User: A tyrosine, with others on the strand beside it, marks the binding site on this CSD domain-containing protein from Pseudomonas.

The target is: MSATTGKTGKVVEYDEEEHYGYIDYKHNGKRVYLPHEQAKGLGLEDDTEVTFDITMVDSVPHATNVKRK

The starting minibinder is: SSKALEEIKRVIKEQLEEMLEAMEEKEEPLKPRTVRLKDENGKEVRVRVMPMGEKQEDGYALILIDSKDNEVFILIENEEQARKLIELLQ

Computed backbone of the complex, before any changes:
């Protein structure tokens, strides 16, 4: 398992109207951002378990390749 | 129009002022929030604020989102950075 791929975590503070939130996973001390493009269409809500990779955008860790577990 | 741009700037400034107040006075960061606006062409713009952790020292992301979901991220790590951006928006 690499430092930025194949991670597992739970969706938290998810906004069901805007389809963004966090994954309960820290990368370099910051919570991983779950962007709309990754979250839409997956039927996510708080506590949904997902697998994901981490991509840094402007020093913010982003969840990419997000799938329901 | 210039009115749409000024409204966007006003909203950004408000979010930064709330961040600064929270950084100075509160233990818990602000909750994530999104403000929806329109640009000069009537297209949707969103201004989003997200804390980057459980503590104020973890900073915030200020996120500007256009109508095609393109995002620009501005990381606000501390009070000084928040103040500088507020000044630039005067």
């Amino acid at each position: 398992m690499s430092a930025t791929t194949g991670k597992t975590g739970k969706v938290v503070e998810y906004d069901e109207e805007e389809h963004y939130g966090y994954i309960d996973y820290k990368h370099n001390g910051k919570r991983v951002y779950l962007p709309h493009e990754q979250a839409k269409g997956l039927g996510l809500e708080d506590d949904t378990e997902v697998t994901f990779d981490i991509t840094m955008v402007d020093s913010v860790p982003h969840a990419t390749n997000v799938k329901r577990k | 129009s210039s009115k749409a741009l000024e409204e966007i700037k006003r909203v950004i400034k408000e979010q930064l002022e709330e961040m600064l107040e929270a950084m100075e006075e509160k233990e818990e960061p602000l909750k994530p929030r999104t403000v929806r606006l329109k640009d000069e062409n009537g297209k949707e713009v969103r201004v989003r604020v997200m804390p980057m952790g459980e503590k104020q020292e973890d900073g915030y992301a200020l996120i500007l989102i256009d109508s095609k979901d393109n995002e620009v991220f501005i990381l606000i790590e501390n009070e000084e950075q928040a103040r500088k951006l507020i000044e630039l928006l005067q």

How do they meet?

Expert: The binder lays its strands across the site, with Arg48, Met50, Ile63, Glu71 and Phe73 surrounding that tyrosine, the target's Tyr33. All structures and changes in binding here are predicted, not measured.

User: Binder Ala61, on strand 3, grazes target Val60. What does A61V do?

Expert: It comes out level in the prediction with the incumbent, the best design so far, and is not kept. Valine still only brushes Val60, and binder Phe73 loses its contact there.

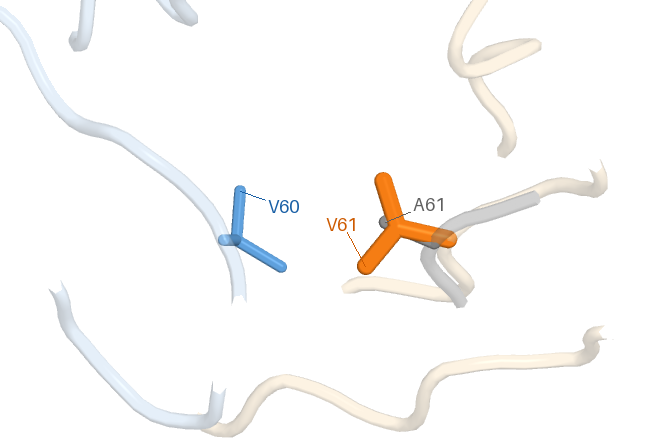
A61V beside target Val60, with the old side chain gray, the new one orange and the target blue. In every panel, a dashed line is a polar contact in that particular model; only those that persist from model to model count as bonds in the text.

User: And R46Y? Binder Arg46, on strand 2, hardly reaches target Glu18.

Expert: The prediction is a tie, so arginine stays. Tyrosine makes equally faint contact, while binder Arg48 loses its salt bridge to Glu18.

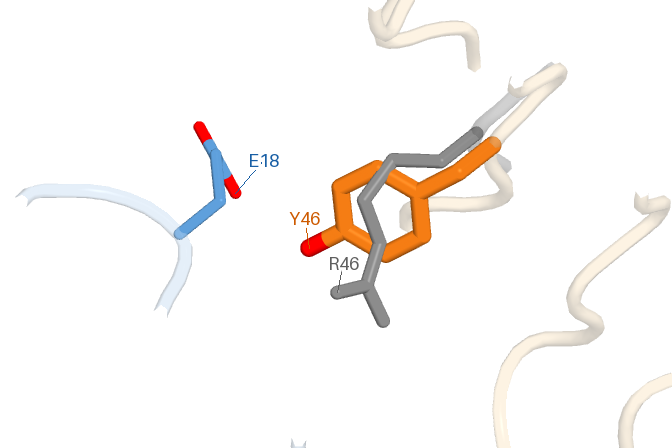
R46Y near target Glu18.

User: Binder Glu71, on strand 4, hydrogen-bonds to target Tyr33. What about E71L?

Expert: This design comes out behind in the prediction, with no reliable placement on the target. Leucine cannot accept a hydrogen bond from the tyrosine hydroxyl, which probably explains the loss.

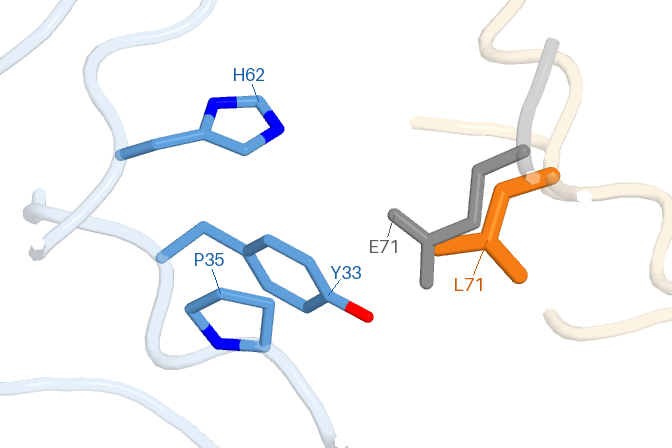
E71L with target Tyr33, Pro35 and His62.

User: I74K changes a strand 4 residue with no lasting target contact. How does it fare?

Expert: It comes out ahead in the prediction and becomes the incumbent. Lysine makes no lasting contact either, so the interface does not explain the gain.

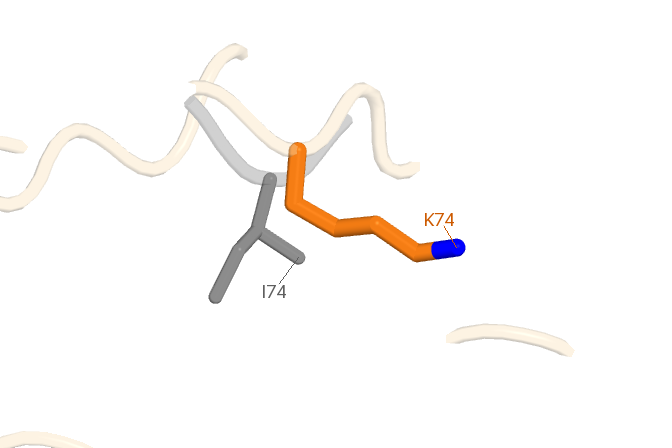
I74K, with no target residue close enough to show.

User: Binder Met52, in a loop, rests against target Lys30 and pairs backbones with target Arg31. What happens with M52D?

Expert: The prediction puts it far behind, without a dependable binding arrangement. Aspartate might seem suited to those positive neighbors, but methionine's long nonpolar side chain probably fits the hydrocarbon stem of Lys30 and steadies the backbone pairing.

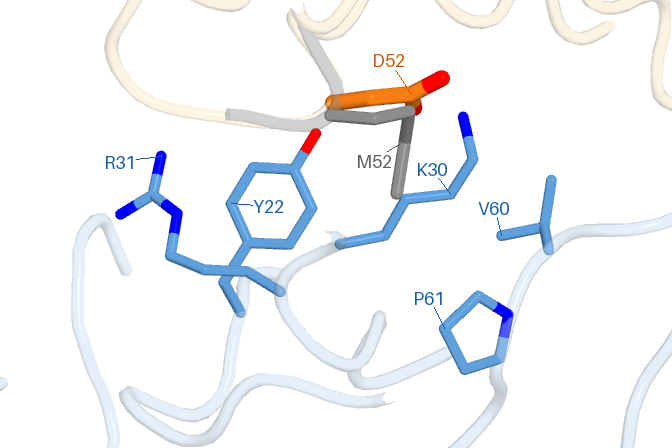
M52D among target Tyr22, Lys30, Arg31 and Val60.

User: What about R36A/R48K/I63W/F73L? Binder Arg36 forms a salt bridge with target Glu18, and binder Arg48 meets target Tyr20 and Tyr33. Binder Ile63 and Phe73 both touch Tyr33, with Phe73 also covering target Val57, Asp58, Val60 and His62.

Expert: Together they come out far behind in the prediction, and the binder's position is uncertain. Losing the salt bridge or crowding Tyr33 with tryptophan could be responsible, but no edit is isolated.

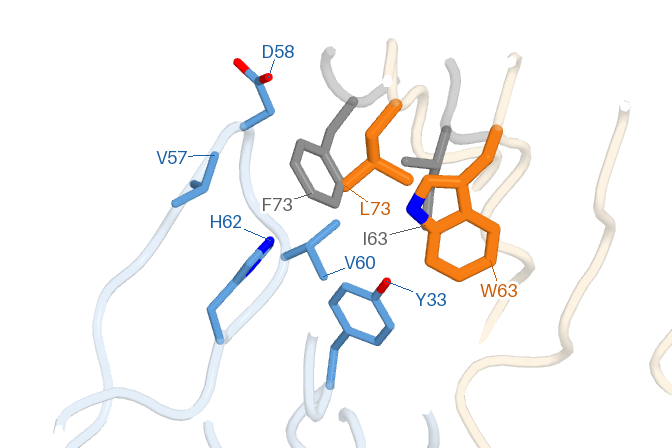
F73L and I63W with target Tyr33, Val57, Asp58, Val60 and His62.

User: And P51I/M52Q/I63P/L75R? In order, the old residues contact the target at Tyr22 (through a backbone hydrogen bond), at Lys30 and Arg31, at Tyr33, and at Lys30 and Ser59.

Expert: This design lands far behind in the prediction, with no trustworthy complex. Proline may disrupt strand 3, and arginine may repel Lys30, though the blame cannot be divided.

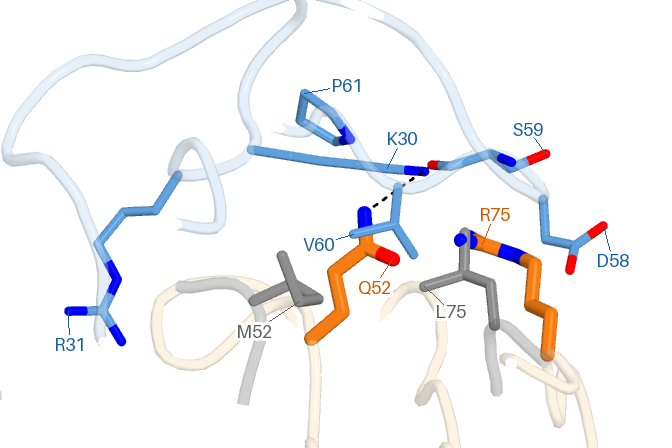
M52Q and L75R near target Lys30, Arg31, Ser59 and Val60.

User: What does M52N do to the methionine beside target Lys30 and Arg31?

Expert: Asparagine comes out far behind in the prediction, leaving the placement unresolved. Since it is neutral, aspartate's charge is unlikely to be the whole problem. Both are short and polar, which points to lost nonpolar reach.

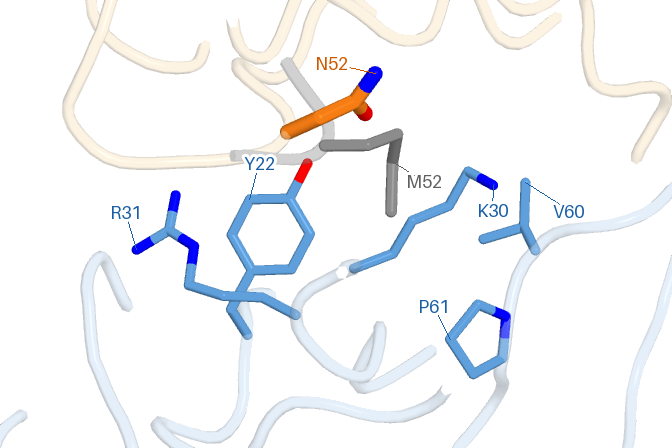
M52N among target Tyr22, Lys30, Arg31 and Val60.

User: F73T replaces the strand 4 ring lying against target Tyr33, Val57, Asp58, Val60 and His62. What follows?

Expert: It comes out far ahead in the prediction and joins I74K in the incumbent. Threonine touches Val60 and hydrogen-bonds to His62. Binder Met52 and Ala61 gain packing against target Arg31 and Val60 respectively, and binder Asp69 hydrogen-bonds to target His36. A small side chain well suited to strands may let the whole sheet settle closer.

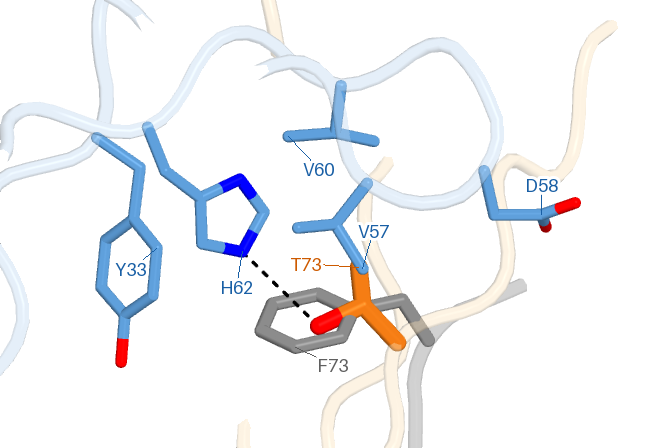
F73T with target Tyr33, Val57, Asp58, Val60 and His62.

User: Binder Lys13, in helix 1, has no consistent target partner. Does K13R matter?

Expert: It comes out even in the prediction, and the incumbent stands. Arginine keeps the charge and finds no partner either, although binder Leu75 picks up target Ser59.

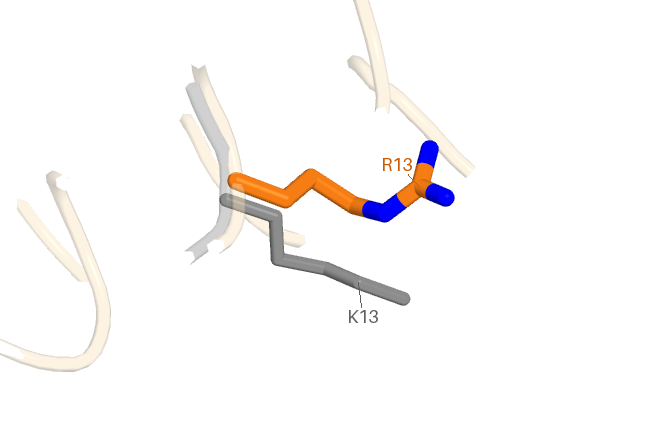
K13R, with no target residue nearby.

User: And A22S, at another helix 1 position without regular target contact?

Expert: Neither ahead nor behind in the prediction, it is not kept. Serine stays off the target, and a salt bridge appearing between binder Arg46 and target Glu18 brings no evident advantage.

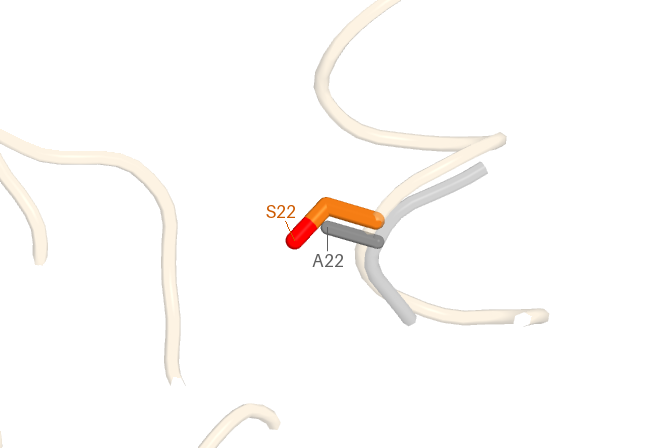
A22S, with no target residue in range.

User: How about R36F/M50Q/D58E/D69N? Binder Arg36 pairs with target Glu18, and binder Met50 lies across target Tyr20, Gly21, Tyr22 and Tyr33. Binder Asp58 has a backbone hydrogen bond with target Lys30, while binder Asp69 bonds to target His36 near the like-charged Glu37.

Expert: In the prediction, this falls far behind. Phenylalanine touches Glu18 without a salt bridge, glutamine keeps the tyrosines but loses Gly21, glutamate only skims target Gly29 and Lys30, and asparagine hydrogen-bonds to Glu37. The missing charge pair and a polar amide among aromatic rings are plausible causes, neither tested alone.

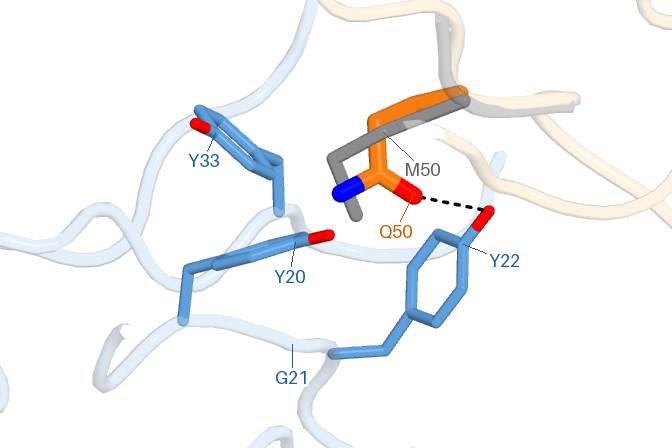
M50Q against target Tyr20, Gly21, Tyr22 and Tyr33.

User: What of K26H/E27G/P51H/D69R? Binder loop residues Lys26 and Glu27 lack stable target contacts. Binder Pro51 bonds through its backbone to target Tyr22, and binder Asp69 sits by target His36 and Glu37.

Expert: The design comes out ahead in the prediction, so all four edits enter the incumbent. The loop positions stay unengaged, histidine keeps the backbone bond, and arginine lies against His36 and Glu37. Binder Arg46 and Arg48 gain salt bridges to target Glu18, while some contact with target Lys30 and Arg31 is lost. Relieving repulsion near Glu37 may help, but the credit belongs to the group.

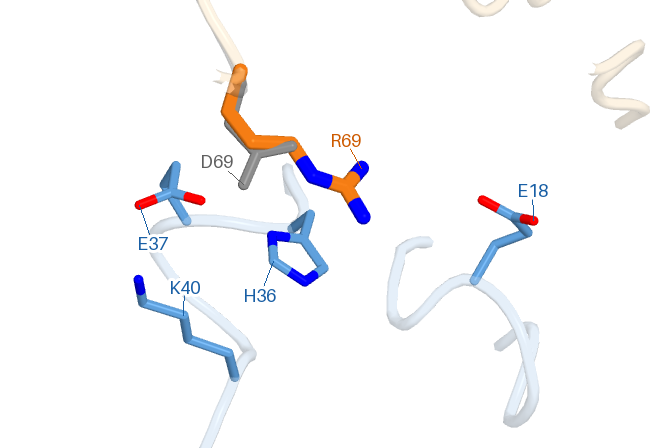
D69R with target Glu18, His36, Glu37 and Lys40.

User: R69Q changes that arginine beside target His36 and Glu37. What is the effect?

Expert: The two designs come out level in the prediction, so arginine stays. Glutamine touches the same residues, suggesting that a positive charge is not required here.

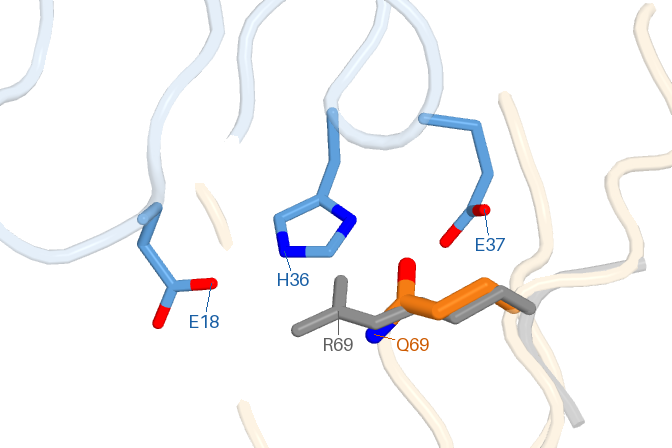
R69Q with target Glu18, His36 and Glu37.

User: Binder Thr34, on strand 1, touches target Glu18 and hydrogen-bonds to target Tyr20. How does T34Y do?

Expert: It comes out far behind in the prediction. Tyrosine contacts both residues but loses the hydrogen bond, probably because its hydroxyl sits too far from the backbone to replace threonine's.

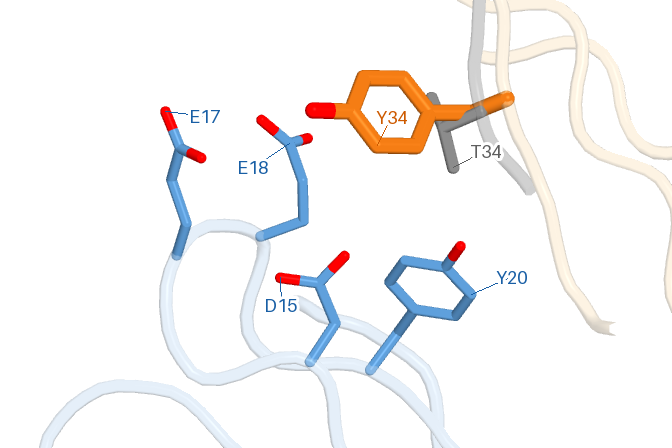
T34Y near target Asp15, Glu17, Glu18 and Tyr20.

User: And M52Q/D58Q/T73Y/L75N? In order, the old residues meet the target at Lys30, Arg31 and Val60; faintly at Gly29 and Lys30; at Val60 and His62; and at Lys30, Val60 and Asp58.

Expert: The prediction leaves this design far behind. Binder Gln52 keeps the backbone pairing but loses Val60, and binder Gln58 disengages. Tyrosine reaches target Tyr33, Val57 and His62, while asparagine hydrogen-bonds to Lys30 but leaves Val60. Uncovering that nonpolar valine may outweigh the new polar bonds, though no single edit can be blamed.

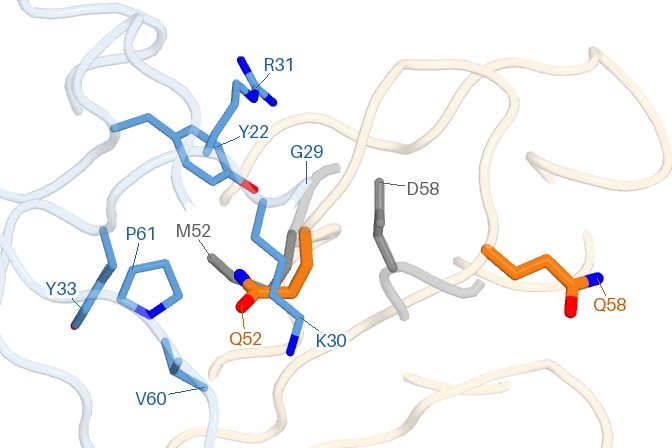
M52Q and D58Q near target Gly29, Lys30, Arg31 and Val60.

User: Which design is best overall?

Expert: The incumbent carrying K26H/E27G/P51H/D69R/F73T/I74K comes out far ahead of the start in the prediction, with a confidently modelled interface.

Its sequence is: SSKALEEIKRVIKEQLEEMLEAMEEHGEPLKPRTVRLKDENGKEVRVRVMHMGEKQEDGYALILIDSKRNEVTKLIENEEQARKLIELLQ

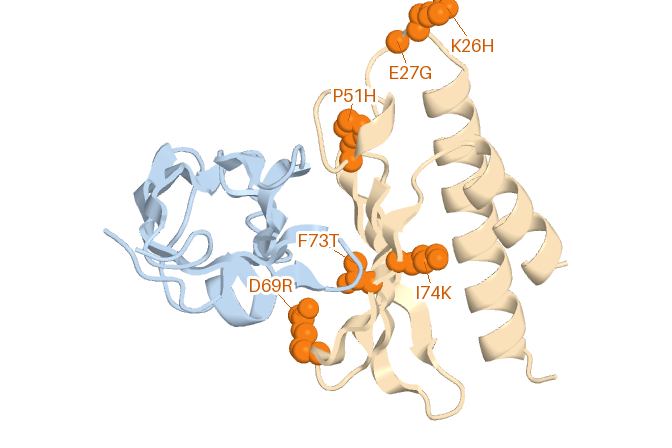
The final complex, with the target pale blue, the binder pale orange and side chains changed from the start as orange spheres.

User: So what does this target want from a binder?

Expert: The predictions favor a sheet that offers the target's tyrosines both nonpolar packing, from binder Met50 and Ile63, and hydrogen bonds, from binder Thr34 to Tyr20 and binder Glu71 to Tyr33. Single edits support the threonine and glutamate, along with long, nonpolar methionine at binder position 52 and small threonine at 73, facing target Val60 and His62.

With less direct support, they favor arginines around target Glu18, binder Leu75 against target Lys30 and Val60, and arginine or glutamine at binder position 69, beside target Glu37. They disfavor short polar side chains at binder position 52, a bulky ring at 34 or 73, and leucine in place of the hydrogen-bond acceptor at 71.